The site on this Hedgehog/Intein (Hint) domain-containing protein from Paracoccaceae poses a mixed chemical problem. Exposed aromatic side chains lie among glycine-rich loops and many acidic residues, so a binder has to cover nonpolar surface while accommodating the negative charge around it. The binder examined here is a 65-residue minibinder. All structures and binding effects below are computational predictions, with no experimental measurement behind them.

Target sequence, possibly one domain of the protein: MFMQDISRTSLHTAVAAPAAHAKTAPQTRLFSGLTAGTLVETATGWRGVETLRSGDRVQSFDGGLRQVVGLDRGWLLPGEAALLLVPGGAFDNCTDLTLAPDQHLLIDTEGDAELPDDAMALIPAAALVGFRGTSRLTKHQPVELITPLFADVEAIWTNSGTLLHCPAIKHGAGRLPQGDDFTRLDLTAARALLRRLDSRNSPLPAALRFA

Starting binder sequence: MKYGLRASVKFIDKDTGEEVIITFPLPPPTPNLTFEELGLKNIRKVVKHFLKKYGDNYEVFYKID

The predicted pose of the binder on its target:
């Protein structure tokens, strides 16, 4: 019975992946999406990302509820890639955070000298390995990955306090982040940024006042 | 919601007086950072992004509920 392969819409079937002789570097499969159980804020309260449906409204970084216009669901199978386990407190997250390696996070650049004009940057979760105790986590069971899709690129708040990138539906899931709102750093640049940030304290913006 | 505190940031255009309010959830404290410290770090992200995108001709106020 082949019903699983027929039901997937945006996940490329790995049938062509058995090309064991592949020397084609640009065809690297990406593992992105929020792991099932990740809590996101909706108009009706905090919900596991796996429970979302098109039409649900999710709290975005920009302060508005944004409507989910599509969802990509897929699986990370044992042996395909390691997840990242970010211990509570390591990235200013309140609890442990489990991330697929190509899932991107939106982080504050804190006025970094190499990125002086950027307020925020997108980094791949894989860049976090070794950052304040962050480690690889290998599951022995499939892990569901869910990518909410919006009309425009969004970053959404998770229960852990971390901002996670979600693509616009026109861009689709399973691709590197696209759009003009945020600078995306590759793995090397992201790791360099994290090392620089680890050695600094950022002050509050001068214009900020307590109401 | 078990830690349903929220932050609000208000931007007031210095020339027009127009107001924009952004409200977002705050996470509970970690062993390393208090609720206020985490709240201020997240408020900083929102303010910094807004001012970069729309310019810095705003008075900015925040509160934590």
């Amino acid at each position: 019975m082949f019903m699983q392969d027929i039901s997937r819409t945006s996940l490329h079937t790995a049938v062509a992946a058995p090309a064991a002789h592949a020397k084609t570097a640009p065809q690297t499969r990406l593992f992105s999406g929020l792991t099932a159980g990740t809590l996101v804020e909706t108009a009706t309260g905090w919900r596991g990302v796996e429970t979302l449906r098109s039409g649900d409204r999710v709290q975005s970084f920009d302060g508005g509820l944004r409507q989910v216009v599509g969802l990509d669901r897929g699986w990370l199978l044992p042996g395909e890639a390691a997840l990242l386990l970010v211990p509570g407190g390591a990235f200013d997250n309140c609890t442990d955070l489990t991330l697929a390696p190509d899932q991107h996070l939106l982080i504050d650049t804190e006025g970094d000298a190499e990125l002086p004009d950027d307020a925020m940057a997108l980094i791949p979760a894989a860049a976090l390995v070794g950052f304040r105790g962050t480690s690889r986590l290998t599951k022995h069971q499939p892990v569901e990955l869910i990518t909410p899709l919006f009309a425009d690129v969004e970053a959404i708040w998770t229960n852990s306090g971390t901002l996670l990138h979600c693509p616009a539906i026109k861009h689709g899931a399973g691709r590197l982040p696209q759009g003009d709102d945020f600078t995306r750093l590759d793995l090397t640049a992201a790791r360099a940024l994290l090392r620089r940030l680890d050695s600094r304290n950022s002050p509050l913006p001068a214009a900020l006042r307590f109401a | 919601m078990k830690y349903g505190l929220r932050a609000s940031v208000k931007f007031i255009d210095k020339d027009t007086g127009e107001e924009v309010i952004i409200t977002f959830p705050l996470p509970p404290p970690t062993p390393n950072l208090t609720f206020e410290e985490l709240g201020l770090k997240n408020i900083r992200k929102v303010v910094k992004h807004f001012l970069k995108k729309y310019g810095d001709n705003y008075e900015v106020f925040y509160k934590i509920d």

In the starting model, binder F24 and P25 sit in a loop that rests on target W157, with P25 also reaching target E41 and W46. The binder's first helix presents K41, R44, K45 and K48 toward target D92 and D108, while its V46 and H49 meet target F61. Its third strand runs alongside the target's C-terminal tail. Each round is compared with the template, the best design up to that point.

## Round 1: R44F

R44F is strongly disfavored by the calculation. In the template, this helix arginine forms a salt bridge with target D108 and lies against E110, L204 and P205. With phenylalanine, the binder has no reliable placement. A plausible inference is that an uncharged ring suits these acidic surroundings poorly, despite the nearby leucine and proline.

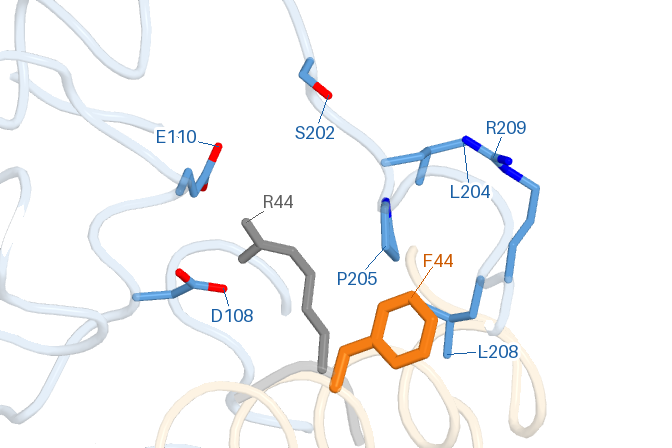
R44F is shown near target D108, E110, L204 and P205, with the old side chain gray, the new one orange and target residues blue. Only one of the repeated predictions is pictured each time, with dashes for its possible hydrogen bonds; the discussion ignores those that don't recur across predictions.

## Round 2: N32W + K41R

The calculation is indifferent to N32W + K41R. At binder loop position 32, tryptophan turns a glancing contact with target G89 into packing against G88 and G89. In the helix, arginine keeps the lysine's salt bridge to target D92. Elsewhere, binder I22 leaves target D62 and binder Y62 loses a backbone hydrogen bond to target R209, which may offset the added packing. The template is unchanged.

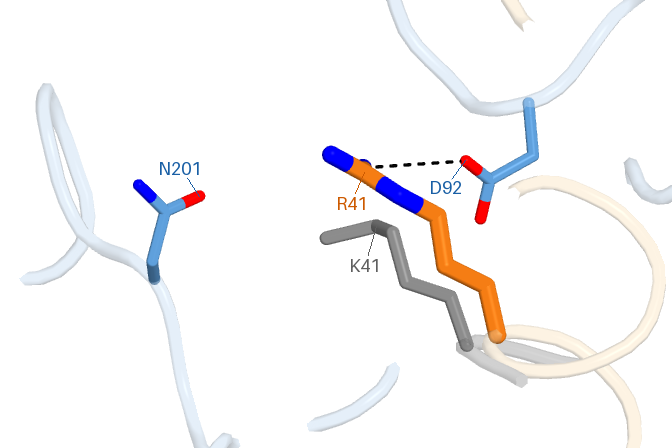
K41R is shown with target D92 and N201.

## Round 3: F24H + H49Y

F24H + H49Y is disfavored by the calculation. Binder F24 originally covers target W157, and H49 in the helix rests on target F61 and F182. The variant cannot be positioned with confidence. Histidine makes the first contact more polar and tyrosine makes the second bulkier, and either change could be responsible.

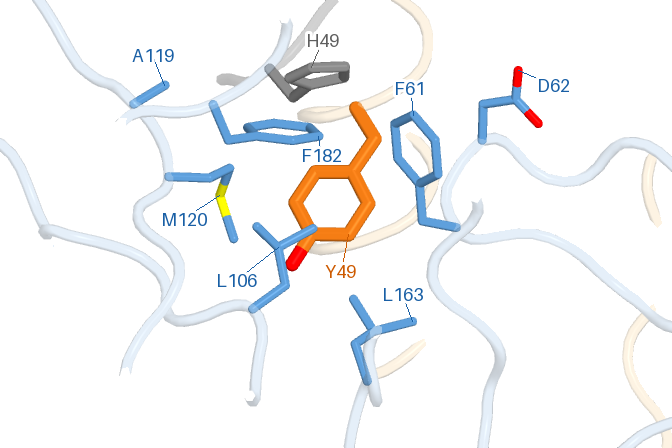
H49Y is shown with target residues including F61, M120 and F182.

## Round 4: V46I + V47I

The calculation disfavors V46I + V47I. Of these helix neighbors, V46 packs against target F61, whereas V47 only brushes target P205 and L208. Each substitution adds just a methylene group, yet the modelled binding mode becomes uncertain. There may be little spare room here, at the interface or within the binder itself.

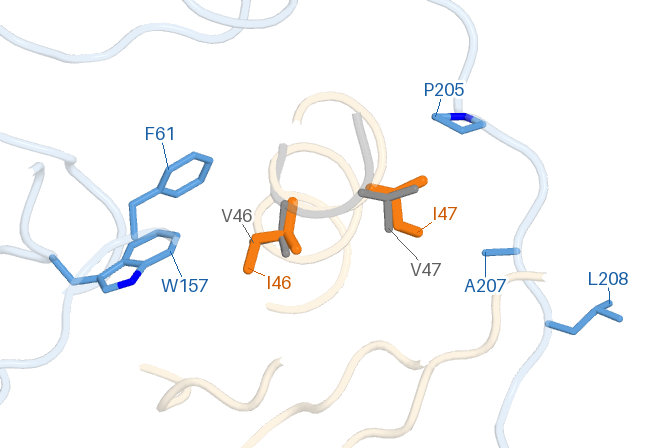
V46I and V47I are shown with target residues including F61, W157, P205 and L208.

## Round 5: R44I + H49L

R44I + H49L is also disfavored, and no dependable complex emerges. Aliphatic groups replace both the arginine paired with target D108 and the histidine lying on target F61 and F182. Loss of the charge is a likely contributor, given round 1, but the effect of leucine cannot be separated from it.

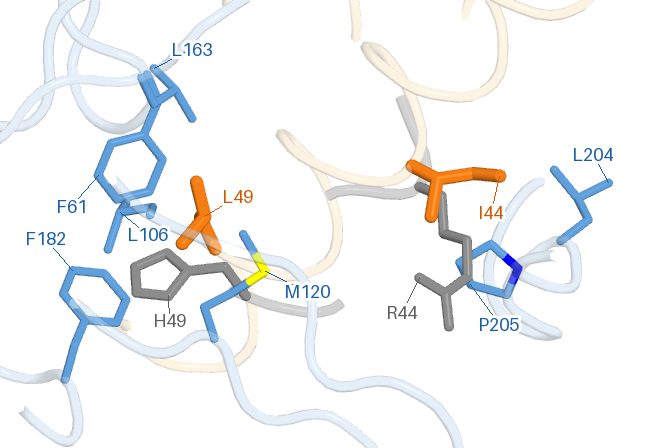
R44I and H49L are shown with target residues including F61, F182, L204 and P205.

## Round 6: V47L

On its own, V47L is disfavored by the calculation. The helix valine makes only marginal contact with target P205 and L208, so the interface offers little explanation for the uncertain placement that follows. Both larger residues tried here appear in disfavored designs, which suggests a size limit, possibly set by the binder's own packing.

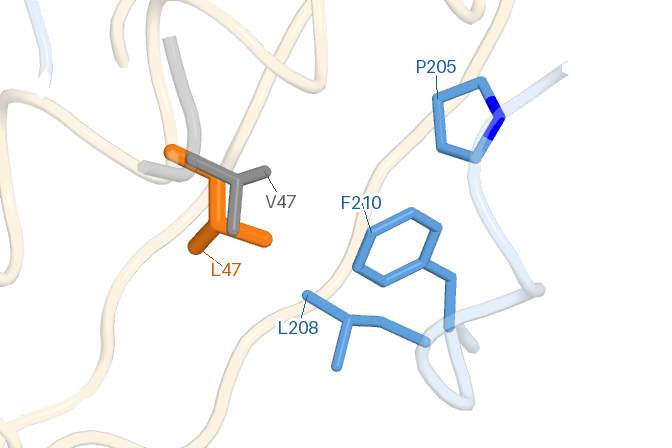
V47L is shown with target P205, L208 and F210.

## Round 7: F61W

F61W is neither favored nor disfavored. Binder F61, on the third strand, lies against target R209 and A211, while the tryptophan holds no consistent contact. Binder L40 and R44 also leave target L204, and binder Y62 loses its backbone bond to R209. In exchange, binder Y3 reaches target W46 and binder K52 pairs with target D118. This part of the tail contact appears replaceable, but the substitution is not kept.

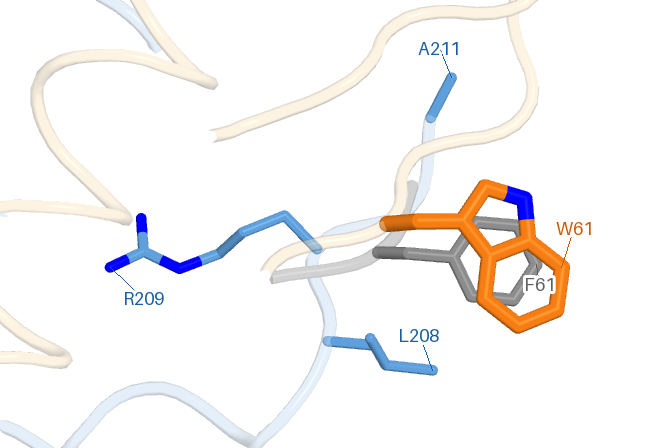
Binder F61W is shown with target L208, R209 and A211.

## Round 8: Y3W + R44K

Y3W + R44K leaves the calculated standing essentially level, and the template stays. At binder loop position 3, tryptophan packs against target W46 and N159, where tyrosine had no lasting partner. Lysine at 44 retains none of the arginine's steady contacts, including the D108 salt bridge, and binder L40, K52 and Y62 also lose contacts. Positive charge near the acidic patch may therefore matter more than that particular bridge, although the tryptophan could be masking a cost.

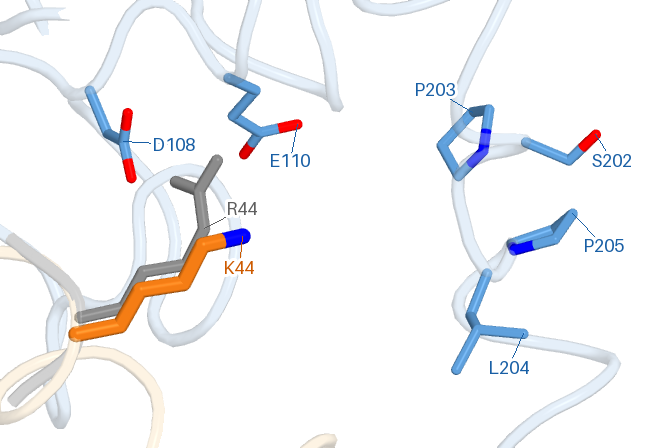
R44K is shown with target residues including D108, E110, L204 and P205.

## Round 9: F24L + K45N

The pair F24L + K45N is disfavored by the calculation. Leucine removes the binder ring that faces target W157. Asparagine shortens and neutralizes a helix lysine that extends across target F61, D108 and M120. The resulting model is too uncertain to show which loss matters more.

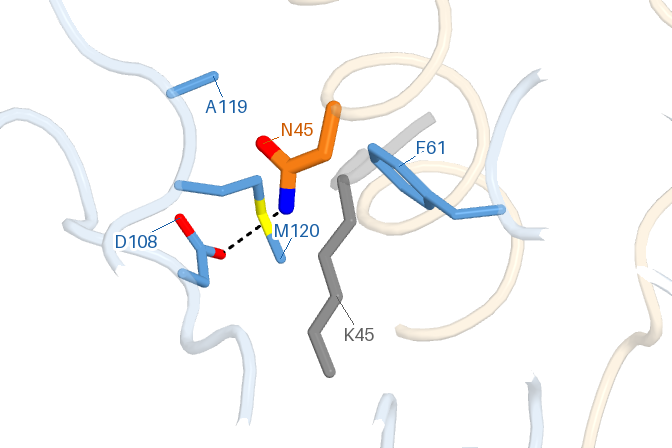
K45N is shown with target F61, D108, A119 and M120.

## Round 10: F24E

The calculation strongly disfavors F24E, which yields no trustworthy arrangement of the two chains. A carboxylate replaces the loop phenylalanine that covers target W157. Burying that charge on an already acidic surface is probably costly. Together with the histidine and leucine variants, this points to a preference for a large nonpolar ring, though only glutamate is tested alone.

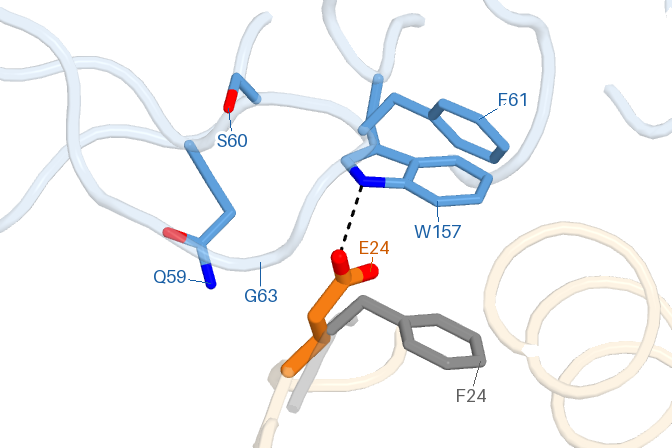
F24E is shown with target residues including Q59, F61 and W157.

## Round 11: K48A + H49F

K48A + H49F comes out disfavored, with the binder's position unresolved. Alanine removes the helix lysine that pairs with target D108 and rests on A119. Phenylalanine might seem suited to target F61 and F182, but it lacks the histidine's polar nitrogens. Every replacement of H49 so far has a partner substitution, so a need for histidine remains unproven.

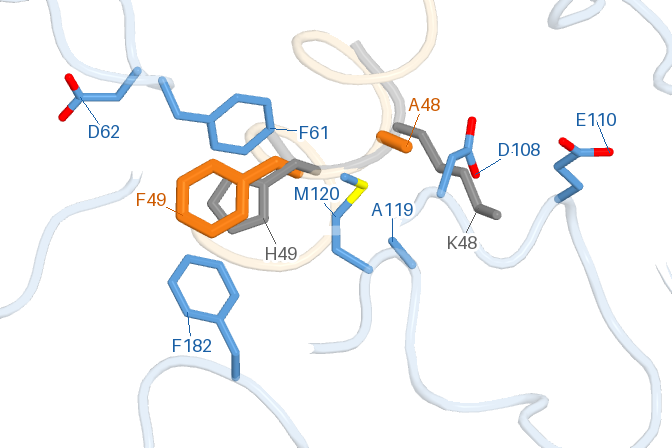
K48A and H49F are shown with target residues including F61, D108, A119 and F182.

## Round 12: T30L + E59Q

The calculation disfavors T30L + E59Q. Binder T30 sits in a loop against target G89, and E59 on the third strand forms a salt bridge with target R209. Leucine brings more bulk to the target's glycine loop, and glutamine gives up the charge pairing. Either might account for the lack of a well-defined complex.

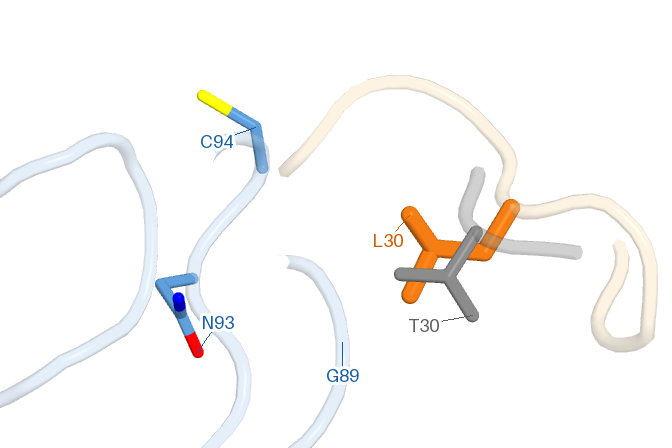
T30L is shown with target G89, N93 and C94.

## Round 13: P28F

P28F is favored by the calculation and enters the template. The loop proline packs against target C94, whereas the phenylalanine only grazes C94 and N159. These contacts do not explain the gain. One possibility is that removing proline's backbone constraint lets the loop settle more comfortably.

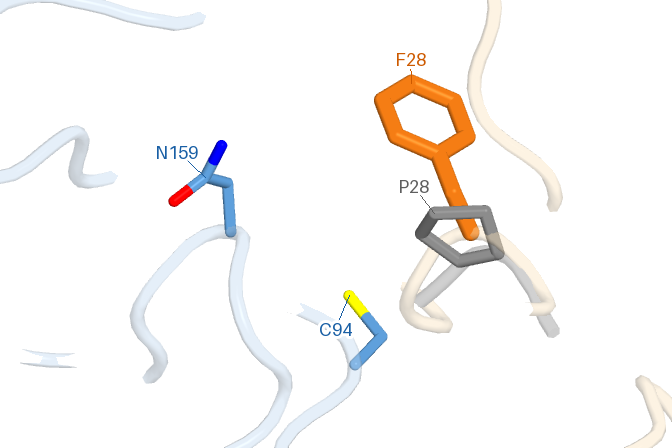
P28F is shown with target C94 and N159.

## Round 14: R44Y

On the new template, R44Y is strongly disfavored. The helix arginine still pairs with target D108, and tyrosine leaves the binder without a credible placement. Its hydroxyl apparently cannot stand in for a positive charge, consistent with the phenylalanine result.

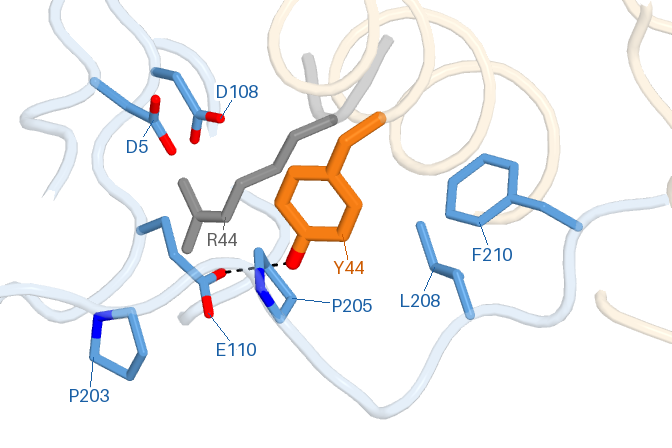
R44Y is shown with target residues including D108, E110 and P205.

## Round 15: R44S + K45Y

The calculation weighs heavily against R44S + K45Y. The pair removes adjacent positive charges from the helix: R44, bridged to target D108, and K45, lying across target F61, D108 and M120. No convincing complex is found. Because serine is small, this fits an explanation based on charge as opposed to bulk alone, although the tyrosine may add its own penalty.

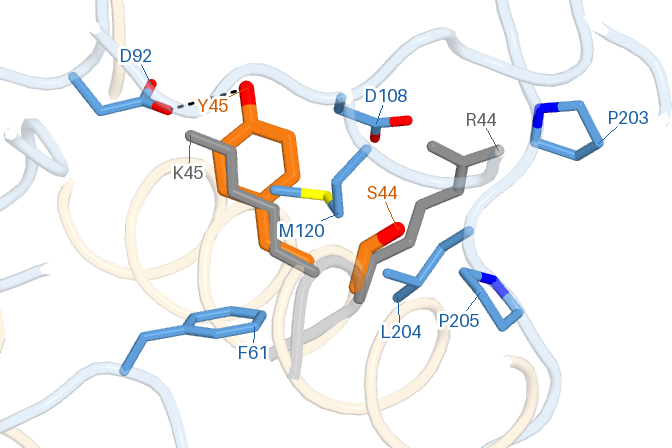
R44S and K45Y are shown with target residues including F61, D92, D108 and M120.

## Round 16: A7P + V20T

A7P + V20T is strongly favored by the calculation, and both substitutions are carried forward. Neither binder position 7, in a loop, nor 20, on the second strand, contacts the target consistently before or after.

The interface changes elsewhere. The backbone of binder L26 gains hydrogen bonds to target E41 and W46, and binder P25 reaches target Q59. Meanwhile, binder I22 leaves target G63, T23 loses its backbone bond to Q59, and P27 leaves C94. The inference is an indirect reseating of the binding loop, perhaps through proline's rigidity or threonine's polarity, but neither substitution can be credited alone.

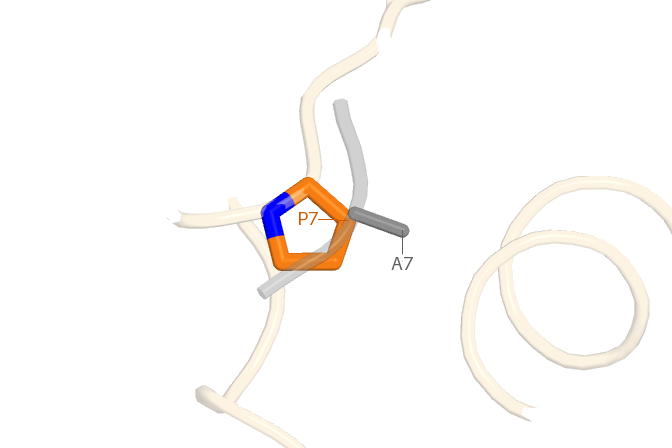
A7P is shown with no target residue close enough to be drawn.

## Round 17: T23N

T23N makes no appreciable difference to the calculation and is not retained. Threonine and asparagine at this second-strand position both just skim target Q59 and G64. Binder K45 gains packing against target F61, without a net benefit. Either small polar residue seems adequate at this edge.

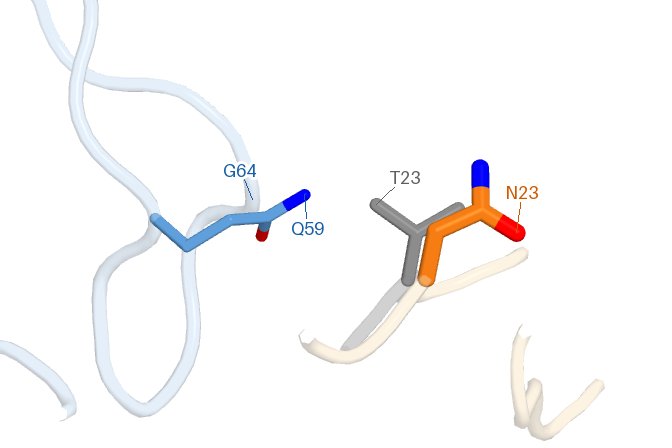
T23N is shown with target Q59 and G64.

## Round 18: L26H + L38V

The calculation favors L26H + L38V, and both join the template. In the binder loop, histidine preserves the backbone bonds to target E41 and W46 and adds packing and a side-chain hydrogen bond to E41, which leucine cannot form. In the helix, valine gives up the leucine's contact with target D92 and only brushes S160. Binder T30 also leaves target D92 and N93, and binder K52 loses its bond to the D117 backbone. The histidine is a plausible source of the gain, but it is not tested separately.

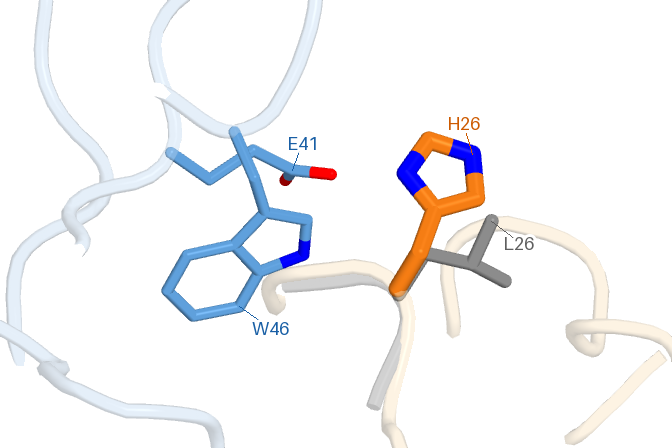
L26H is shown with target E41 and W46.

## The final design

The best design carries A7P + V20T + L26H + P28F + L38V. The calculation strongly favors it over the start and predicts its interface with confidence.

Final binder sequence: MKYGLRPSVKFIDKDTGEETIITFPHPFPTPNLTFEEVGLKNIRKVVKHFLKKYGDNYEVFYKID

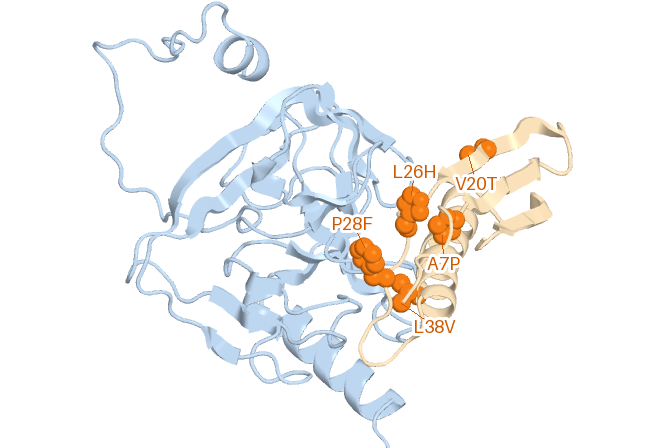
The whole final complex is shown with the target pale blue, the binder pale orange and the side chains that differ from the start as orange spheres.

## What the predictions favor

The predictions favor a binder loop fitted against the target's tryptophans. This means a nonpolar ring at binder position 24 on target W157, with P25 against target E41, W46, Q59 and W157. Position 26 supplies backbone hydrogen bonds, and its histidine joins binder R6 in engaging target E41. In the final model, binder F28 packs against target W46, C94 and S160 and hydrogen-bonds to S160 through the backbone. P7 and T20, as a pair, appear to support this loop from outside the interface.

On the helix, the favored pattern is positive charge around a compact patch. Binder K41 and K45 pair with target D92, K48 with D108 and K53 with D181, while binder V46 and H49 cover target F61, and H49 also reaches F182. Position 44 appears to need a basic residue, even though it makes no steady contact in the final model. The early contacts with the target's tail are likewise absent there.

The clearest things to avoid, by these predictions, are an uncharged aromatic residue at binder position 44, an acid at 24 and leucine at 47. Enlarging V46, replacing H49 and neutralizing K45 or K48 also look unpromising, though that evidence comes only from paired substitutions.